A tryptophan on a β-strand, with a phenylalanine and a tyrosine nearby, marked the binding site on the molybdenum cofactor biosynthesis protein MoaE from Desulfurococcaceae. The binder was a 124-residue nanobody, numbered here sequentially rather than by an antibody scheme. Nothing was measured in a laboratory: the structures were predicted, and each effect was judged from the modelled interface.

Target sequence: MKSFYYLQLPVVNVVVETRIATEAVDVNSIISKLTESSREGCGALVMFMGFVKGVVEGNEVRSLTYEAYESLAVKVMNDIANDLLKTFKVRDLIIIHRVGKLKPRDPTIYIFVTAPEREEAFKAAQLALERVKHEVPIFKLEERSDGSYWVVGDRRRIPSSRS

Starting nanobody: QVQLVESGGGLVQAGDSLRVSCAGSGFPFEISPMGWFRQAPGKEREFVASIIIPGHTKYADSVRGRFTISRDNAESMMYLQMNSLKPEDTAVYYCAAQDPPGRTWDTLSEFAYWGQGTQVTVSS

The starting design met the target with all three binding loops. CDR1 lay against the target's Trp150, Phe139 and Tyr69 and formed a salt bridge with its Arg156. CDR2 covered the target's stretch from His134 to Phe139 and reached its helical residues Leu72 and Val76, while CDR3 also touched the aromatic residues. Each step mutated the baseline, the best nanobody so far, and was compared with it.

The first step put phenylalanine in place of Ile31 in CDR1 and valine in place of Ile52 in CDR2, and the result was a large predicted loss. Ile31 had rested on the target's Trp150, and Ile52 on its Tyr69 and Pro137. The variant could not be placed with confidence, so added bulk at one position and lost reach at the other were both possible causes.

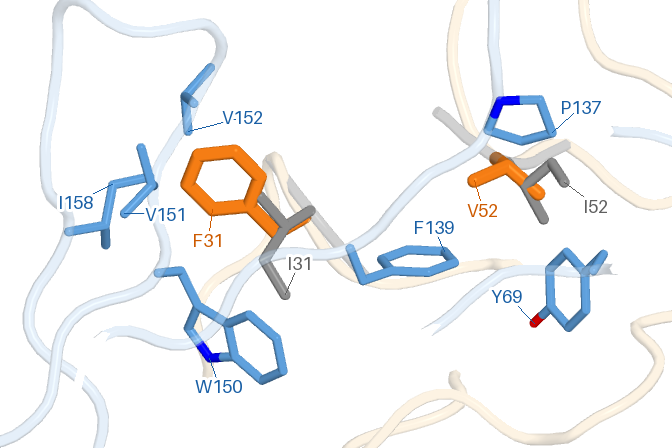
Phe31 and Val52 overlaid on the baseline pose near target Trp150, Tyr69 and Pro137, with old side chains gray, new ones orange and target residues blue. Only one of the repeated predictions is pictured each time, with dashes for its possible hydrogen bonds; some don't hold up in repeat predictions, and the text doesn't count them.

Arginine in place of Ile31, with aspartate in place of Gly102 in CDR3, brought a large predicted loss. Both mutations introduced charge beside target aromatics: Trp150 for the first, and Tyr69, which the glycine only grazed, for the second. No reliable pose emerged to show which mattered.

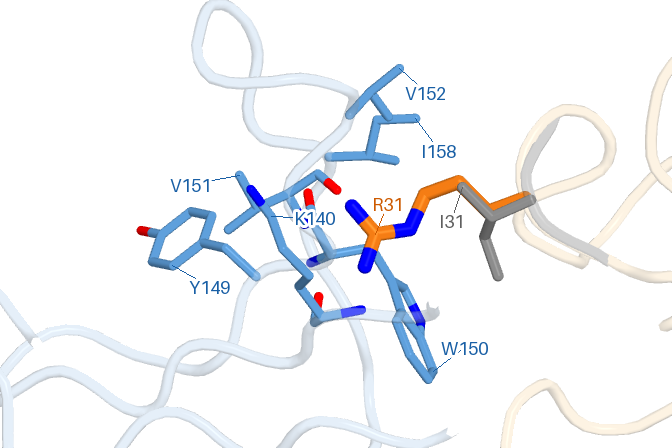
Arg31 overlaid on the baseline pose near target Trp150, Val152 and Ile158.

Next came asparagine in place of His56 in CDR2 and leucine in place of Thr104 in CDR3, for a predicted loss. Asn56 kept the histidine's hydrogen bond to the backbone of target Glu135 and its contact with Leu72, but no longer reached Val76 or Pro137. The binder's Pro33 also left target Phe139. Position 104 stayed marginal to the interface, which suggested, without proving, that the missing ring at 56 was the cost.

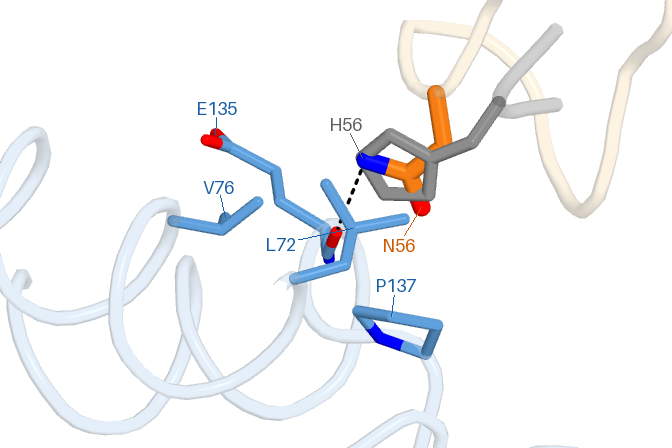
Asparagine in place of His56, with target Leu72, Val76, Glu135 and Pro137.

Phenylalanine in place of Pro28 in CDR1 and glycine in place of Pro101 in CDR3 produced a large predicted loss. Both prolines had lain against target Trp150, and Pro101 also against Phe139. The variant's position was uncertain. Proline stiffens a loop and fits well against aromatic faces, and either property may have been missed.

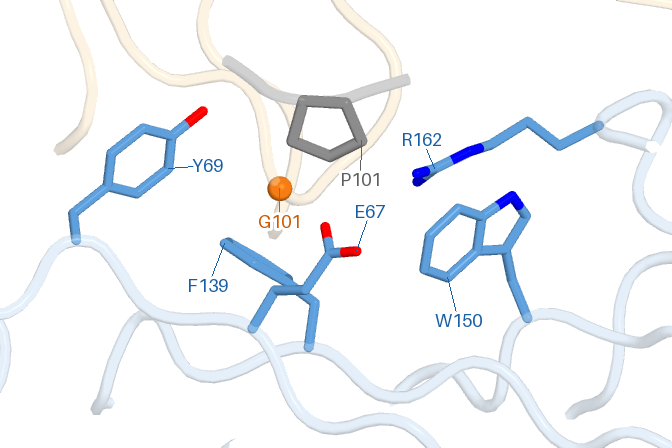
Glycine in place of Pro101, with target Tyr69, Phe139 and Trp150.

With tryptophan in place of Pro33 in CDR1 and serine in place of Pro101, the predicted loss was large. Pro33 had touched the target's Tyr69 and Phe139, where an indole might have been too bulky, while serine offered less nonpolar surface than proline. Without a dependable pose, these remained conjectures.

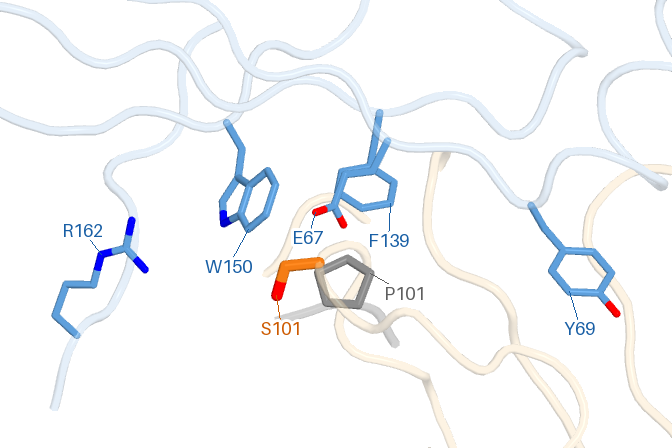
Serine in place of Pro101, with target Tyr69, Phe139 and Trp150.

Leucine in place of Pro28 was then paired with asparagine in place of His56, giving a large predicted loss and no trustworthy pose. Asn56 had earlier been compatible with a defined complex, so removing the proline from target Trp150 probably added to the damage.

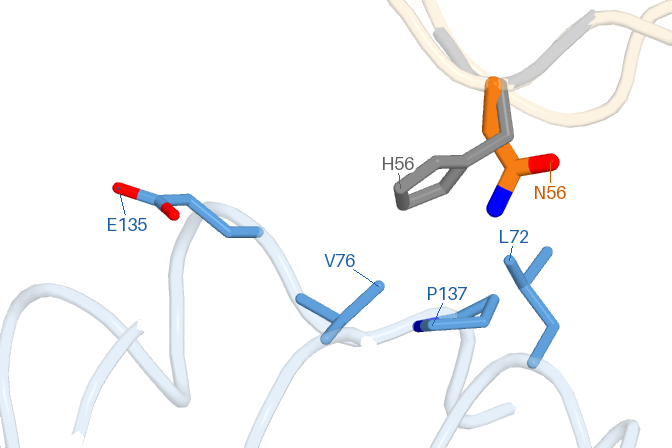
Asn56 overlaid on the baseline pose near target Leu72, Val76, Glu135 and Pro137.

Methionine in place of Ile52 and aspartate in place of Gly102 led to a large predicted loss. A flexible chain replaced a branched one against the target's Tyr69 and Pro137, and a charge replaced the glycine beside Tyr69. As in the other Asp102 variant, the nanobody had no settled placement, and the two effects could not be separated.

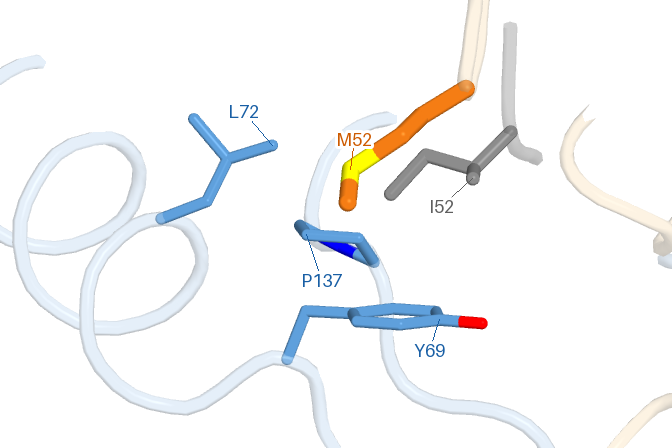
Methionine in place of Ile52, with target Tyr69, Leu72 and Pro137.

For asparagine in place of Pro101 and tyrosine in place of Gly102, the prediction was a large loss, with no credible pose. Adjacent proline and glycine often shape a tight turn, and this one may have held CDR3 against the target's Phe139 and Trp150. The starting design remained the baseline.

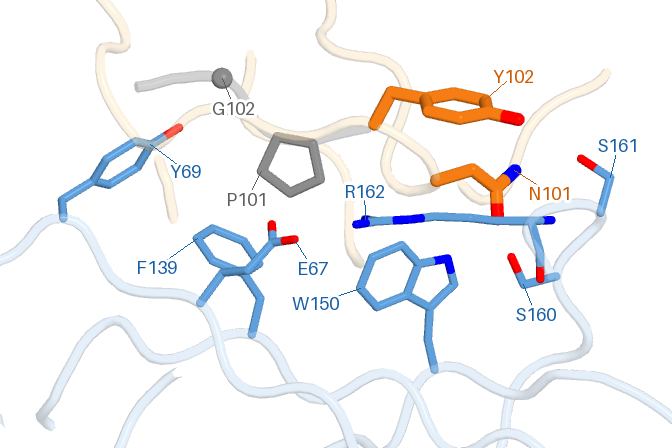
Asn101 and Tyr102 overlaid on the baseline pose near target Tyr69, Phe139 and Trp150.

Valine in place of Ile53 in CDR2, made alone, gave a predicted loss. Valine still touched target Phe139, as isoleucine had, but the binder's Pro33 lost its contact with that ring. Removing just one methyl group apparently loosened the packing there.

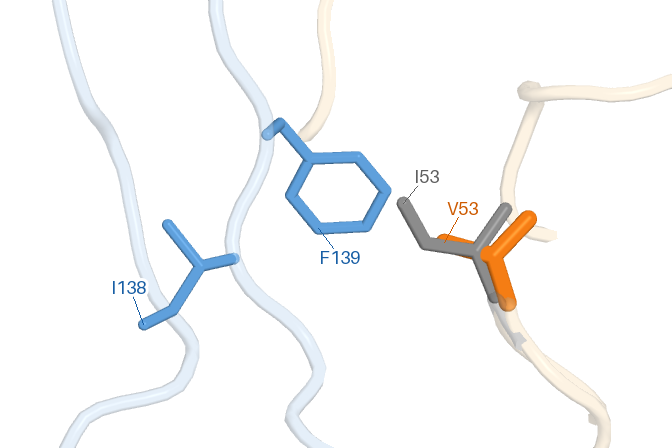
Valine in place of Ile53, with target Ile138 and Phe139.

Aspartate in place of Ile53, together with glycine in place of Thr104, registered as a predicted loss. Asp53 found no steady partner, as might be expected of a carboxylate offered the target's Phe139, and Gly104 stayed peripheral. The binder's Ile31 and Ile52 picked up Phe139 and its Pro100 gained Trp150, but its Pro33 left Phe139 and its Pro54 left the target's His134 and Glu135.

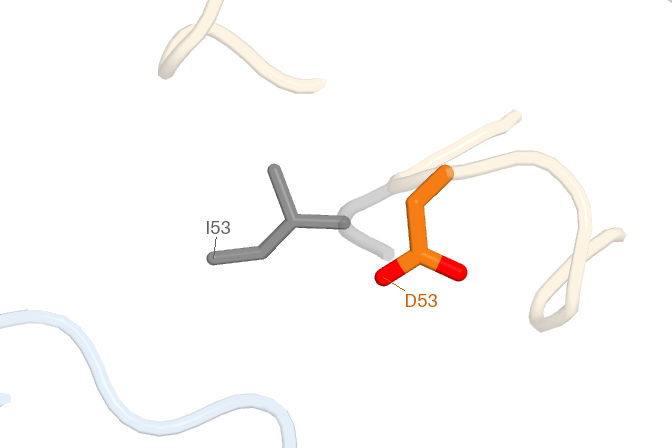
Aspartate in place of Ile53, with the old binder laid onto the new pose and no target residue close enough to draw.

Arginine in place of Glu30 in CDR1 and leucine in place of Ile31 caused a large predicted loss. Glu30 had formed the salt bridge with target Arg156, so the reversed charge could have been repelled, and leucine changed the shape presented to Trp150. The pose was too uncertain to confirm either explanation.

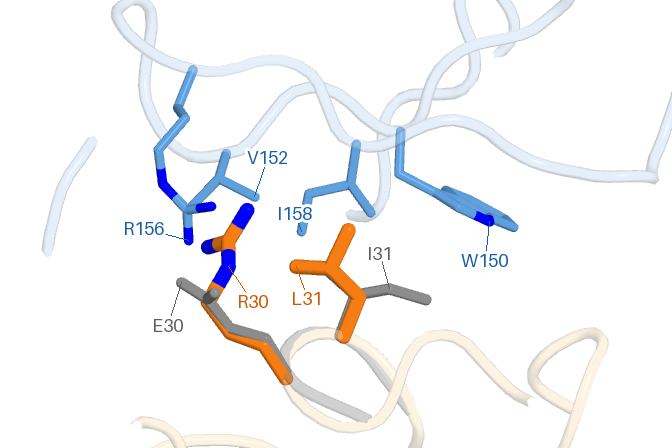
Arg30 and Leu31 overlaid on the baseline pose near target Trp150, Val152 and Arg156.

Tryptophan in place of Ile53, made alone, gave a predicted gain and became the baseline. Where isoleucine had touched only target Phe139, the indole also covered His134 and Pro137. The binder's Pro33 left Phe139, but its Pro101 now met target Tyr69, and the backbone of its Gly102 hydrogen-bonded to that tyrosine. Considered alongside valine and aspartate, this suggested room for a broad, largely nonpolar side chain.

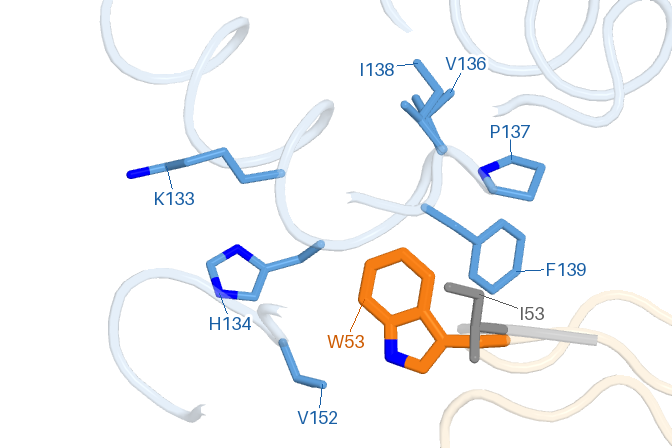
Tryptophan in place of Ile53, with target His134, Pro137, Phe139 and Val152.

Tyrosine in place of Trp53 and glutamine in place of its neighbour Pro54 yielded a predicted loss. Gln54 spread from target Glu135 across His134 to Pro137 and hydrogen-bonded to the backbone of Val136 and Ile138. Tyr53, however, gave up the indole's partners for target Val152, the binder's His56 left Pro137, and its Pro101 and Gly102 lost Tyr69. The new hydrogen bonds, including one from binder Asp99 to target Ser161, apparently did not compensate.

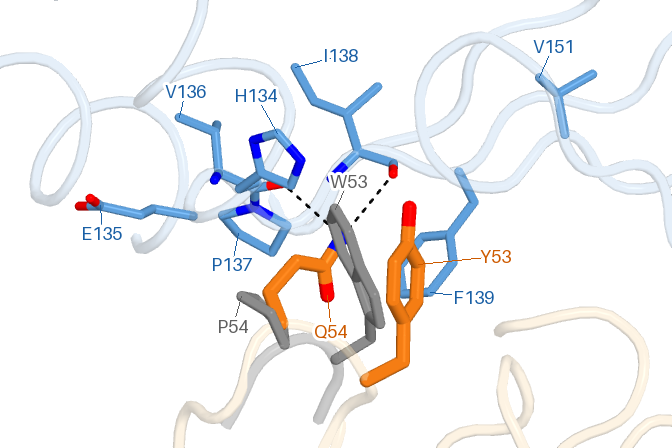
Tyr53 and Gln54, with target His134, Val136, Pro137, Ile138 and Phe139.

Leucine in place of Ile52 and tyrosine in place of Pro54 came out as a predicted loss. Tyr54 added contacts with the target's His134 and Val136 and a hydrogen bond to its Lys133 backbone. Leu52 kept Tyr69 and Pro137 but missed Phe139, which Ile52 reached in this baseline. Although binder Trp53 gained Tyr69, Ile31 left Trp150, His56 left Pro137 and Pro101 left Tyr69. Local additions seemed to have cost packing in all three loops.

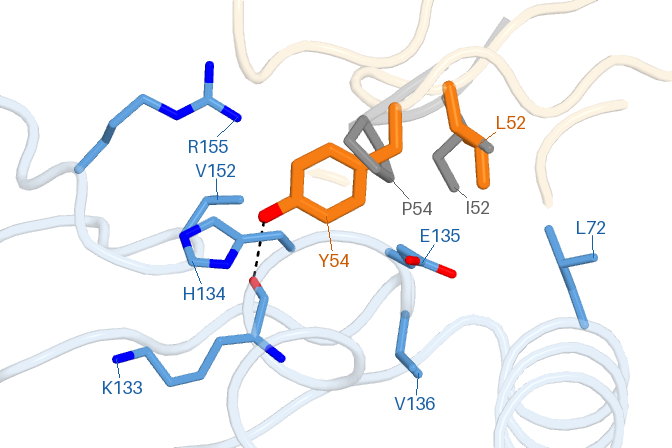
Leu52 and Tyr54, with target Leu72, Lys133, His134, Glu135 and Val136.

Isoleucine in place of Glu30 and arginine in place of Pro100 in CDR3 delivered a predicted gain, and both were carried forward. Ile30 traded the salt bridge with target Arg156 for nonpolar contact with Val152 and Ile158. Arg100 gave up the proline's packing on the target's Trp150 and Arg162 and formed a salt bridge with Glu67, despite lying near the like charge of Arg162. The binder's Pro33 and Gln98 lost Tyr69, and its Trp53 lost Pro137. Either mutation, or both, could have outweighed those costs.

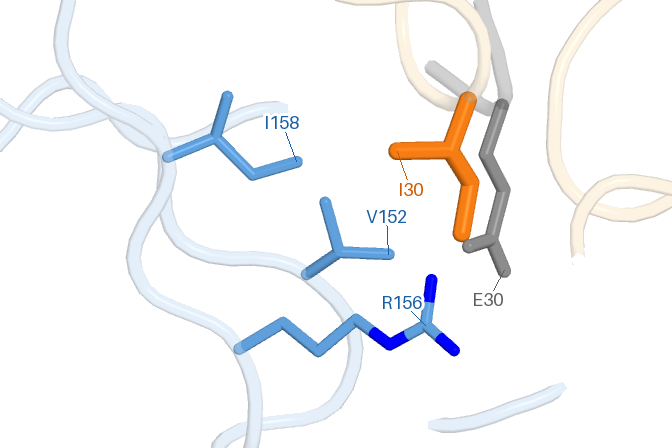
Isoleucine in place of Glu30, with target Val152, Arg156 and Ile158.

Valine in place of Pro54 and threonine in place of Arg103 in CDR3 resulted in a large predicted loss. Val54 kept the proline's target partners and added Val136, and the backbone of Thr103 hydrogen-bonded to Tyr69, which the arginine had only brushed. Meanwhile, binder Ile31 lost target Phe139, Trp53 lost Val152 and His56 lost Pro137. These changes did not readily explain so large an effect, though proline may have been holding CDR2 in shape.

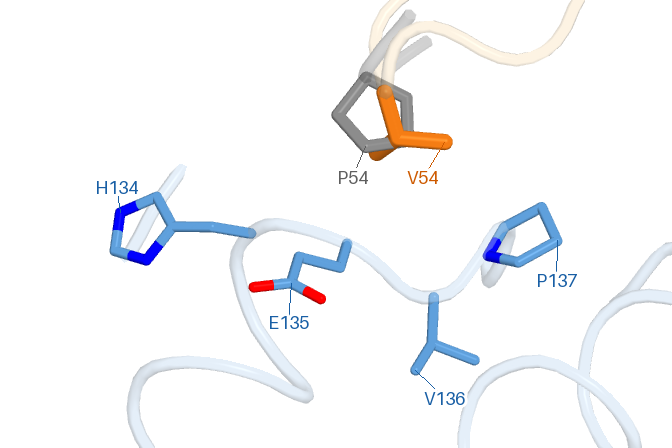
Valine in place of Pro54, with target His134, Glu135, Val136 and Pro137.

Valine in place of Ile30 and tyrosine in place of His56 gave a predicted gain, and both were kept. Val30 made only glancing contact with the target's Val152 and Ile158. Tyr56 preserved the histidine's packing on Leu72, Val76 and Pro137 and its hydrogen bond to the Glu135 backbone, while binder Trp53 regained Pro137. The larger ring may have suited this nonpolar patch better, but neither mutation was tested alone.

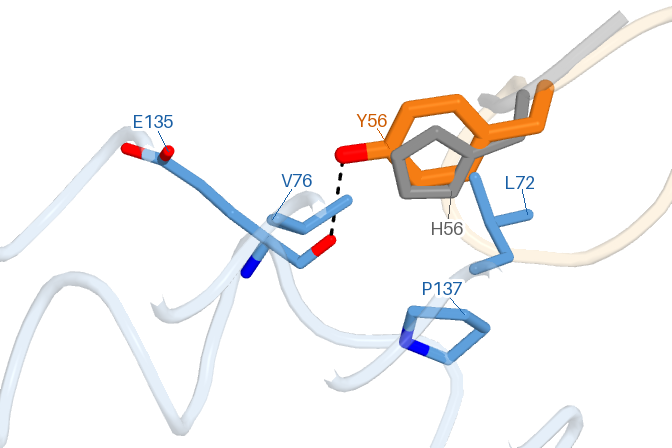
Tyrosine in place of His56, with target Leu72, Val76, Glu135 and Pro137.

This variant was the best overall. With Val30, Trp53, Tyr56 and Arg100, it had a confidently modelled interface and showed a large predicted gain over the start.

Final nanobody: QVQLVESGGGLVQAGDSLRVSCAGSGFPFVISPMGWFRQAPGKEREFVASIIWPGYTKYADSVRGRFTISRDNAESMMYLQMNSLKPEDTAVYYCAAQDRPGRTWDTLSEFAYWGQGTQVTVSS

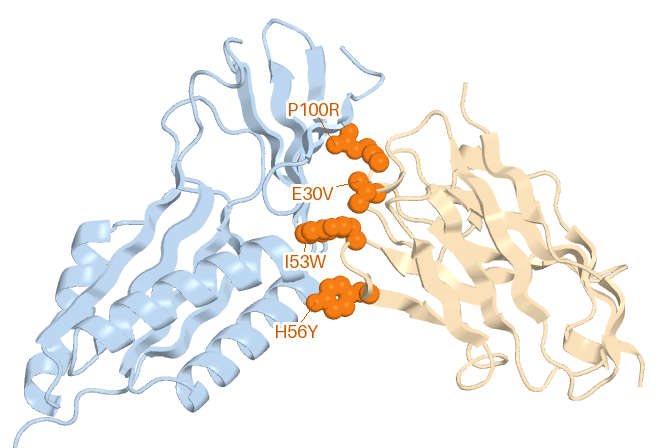
The final complex, with the target pale blue, the binder pale orange and the side chains that differ from the start as orange spheres.

Against this target, the predictions favored broad nonpolar packing with a few well-placed polar contacts. The clearest preference was tryptophan at binder position 53, spanning the target's His134, Pro137, Phe139, Val152 and Gly153. Position 56 appeared to need a ring that covered Leu72, Val76 and Pro137 while hydrogen-bonding to the Glu135 backbone. The binder's Ile31 and Pro101 supplied compact nonpolar surfaces for Phe139 and Trp150, and its Ile52, Trp105 and Gly102 backbone engaged Tyr69. Arginine at 100, facing target Glu67, and a branched nonpolar residue at 30 were favored in combination.

The predictions disfavored a smaller or acidic side chain at 53, asparagine at 56 and a positive charge at 30. Every variant that replaced the binder's Pro28, Ile31, Pro33, Ile52, Pro54, Pro101 or Gly102 also lost ground, although each carried a second mutation. New hydrogen bonds brought no predicted gain when the surrounding loops gave up their packing.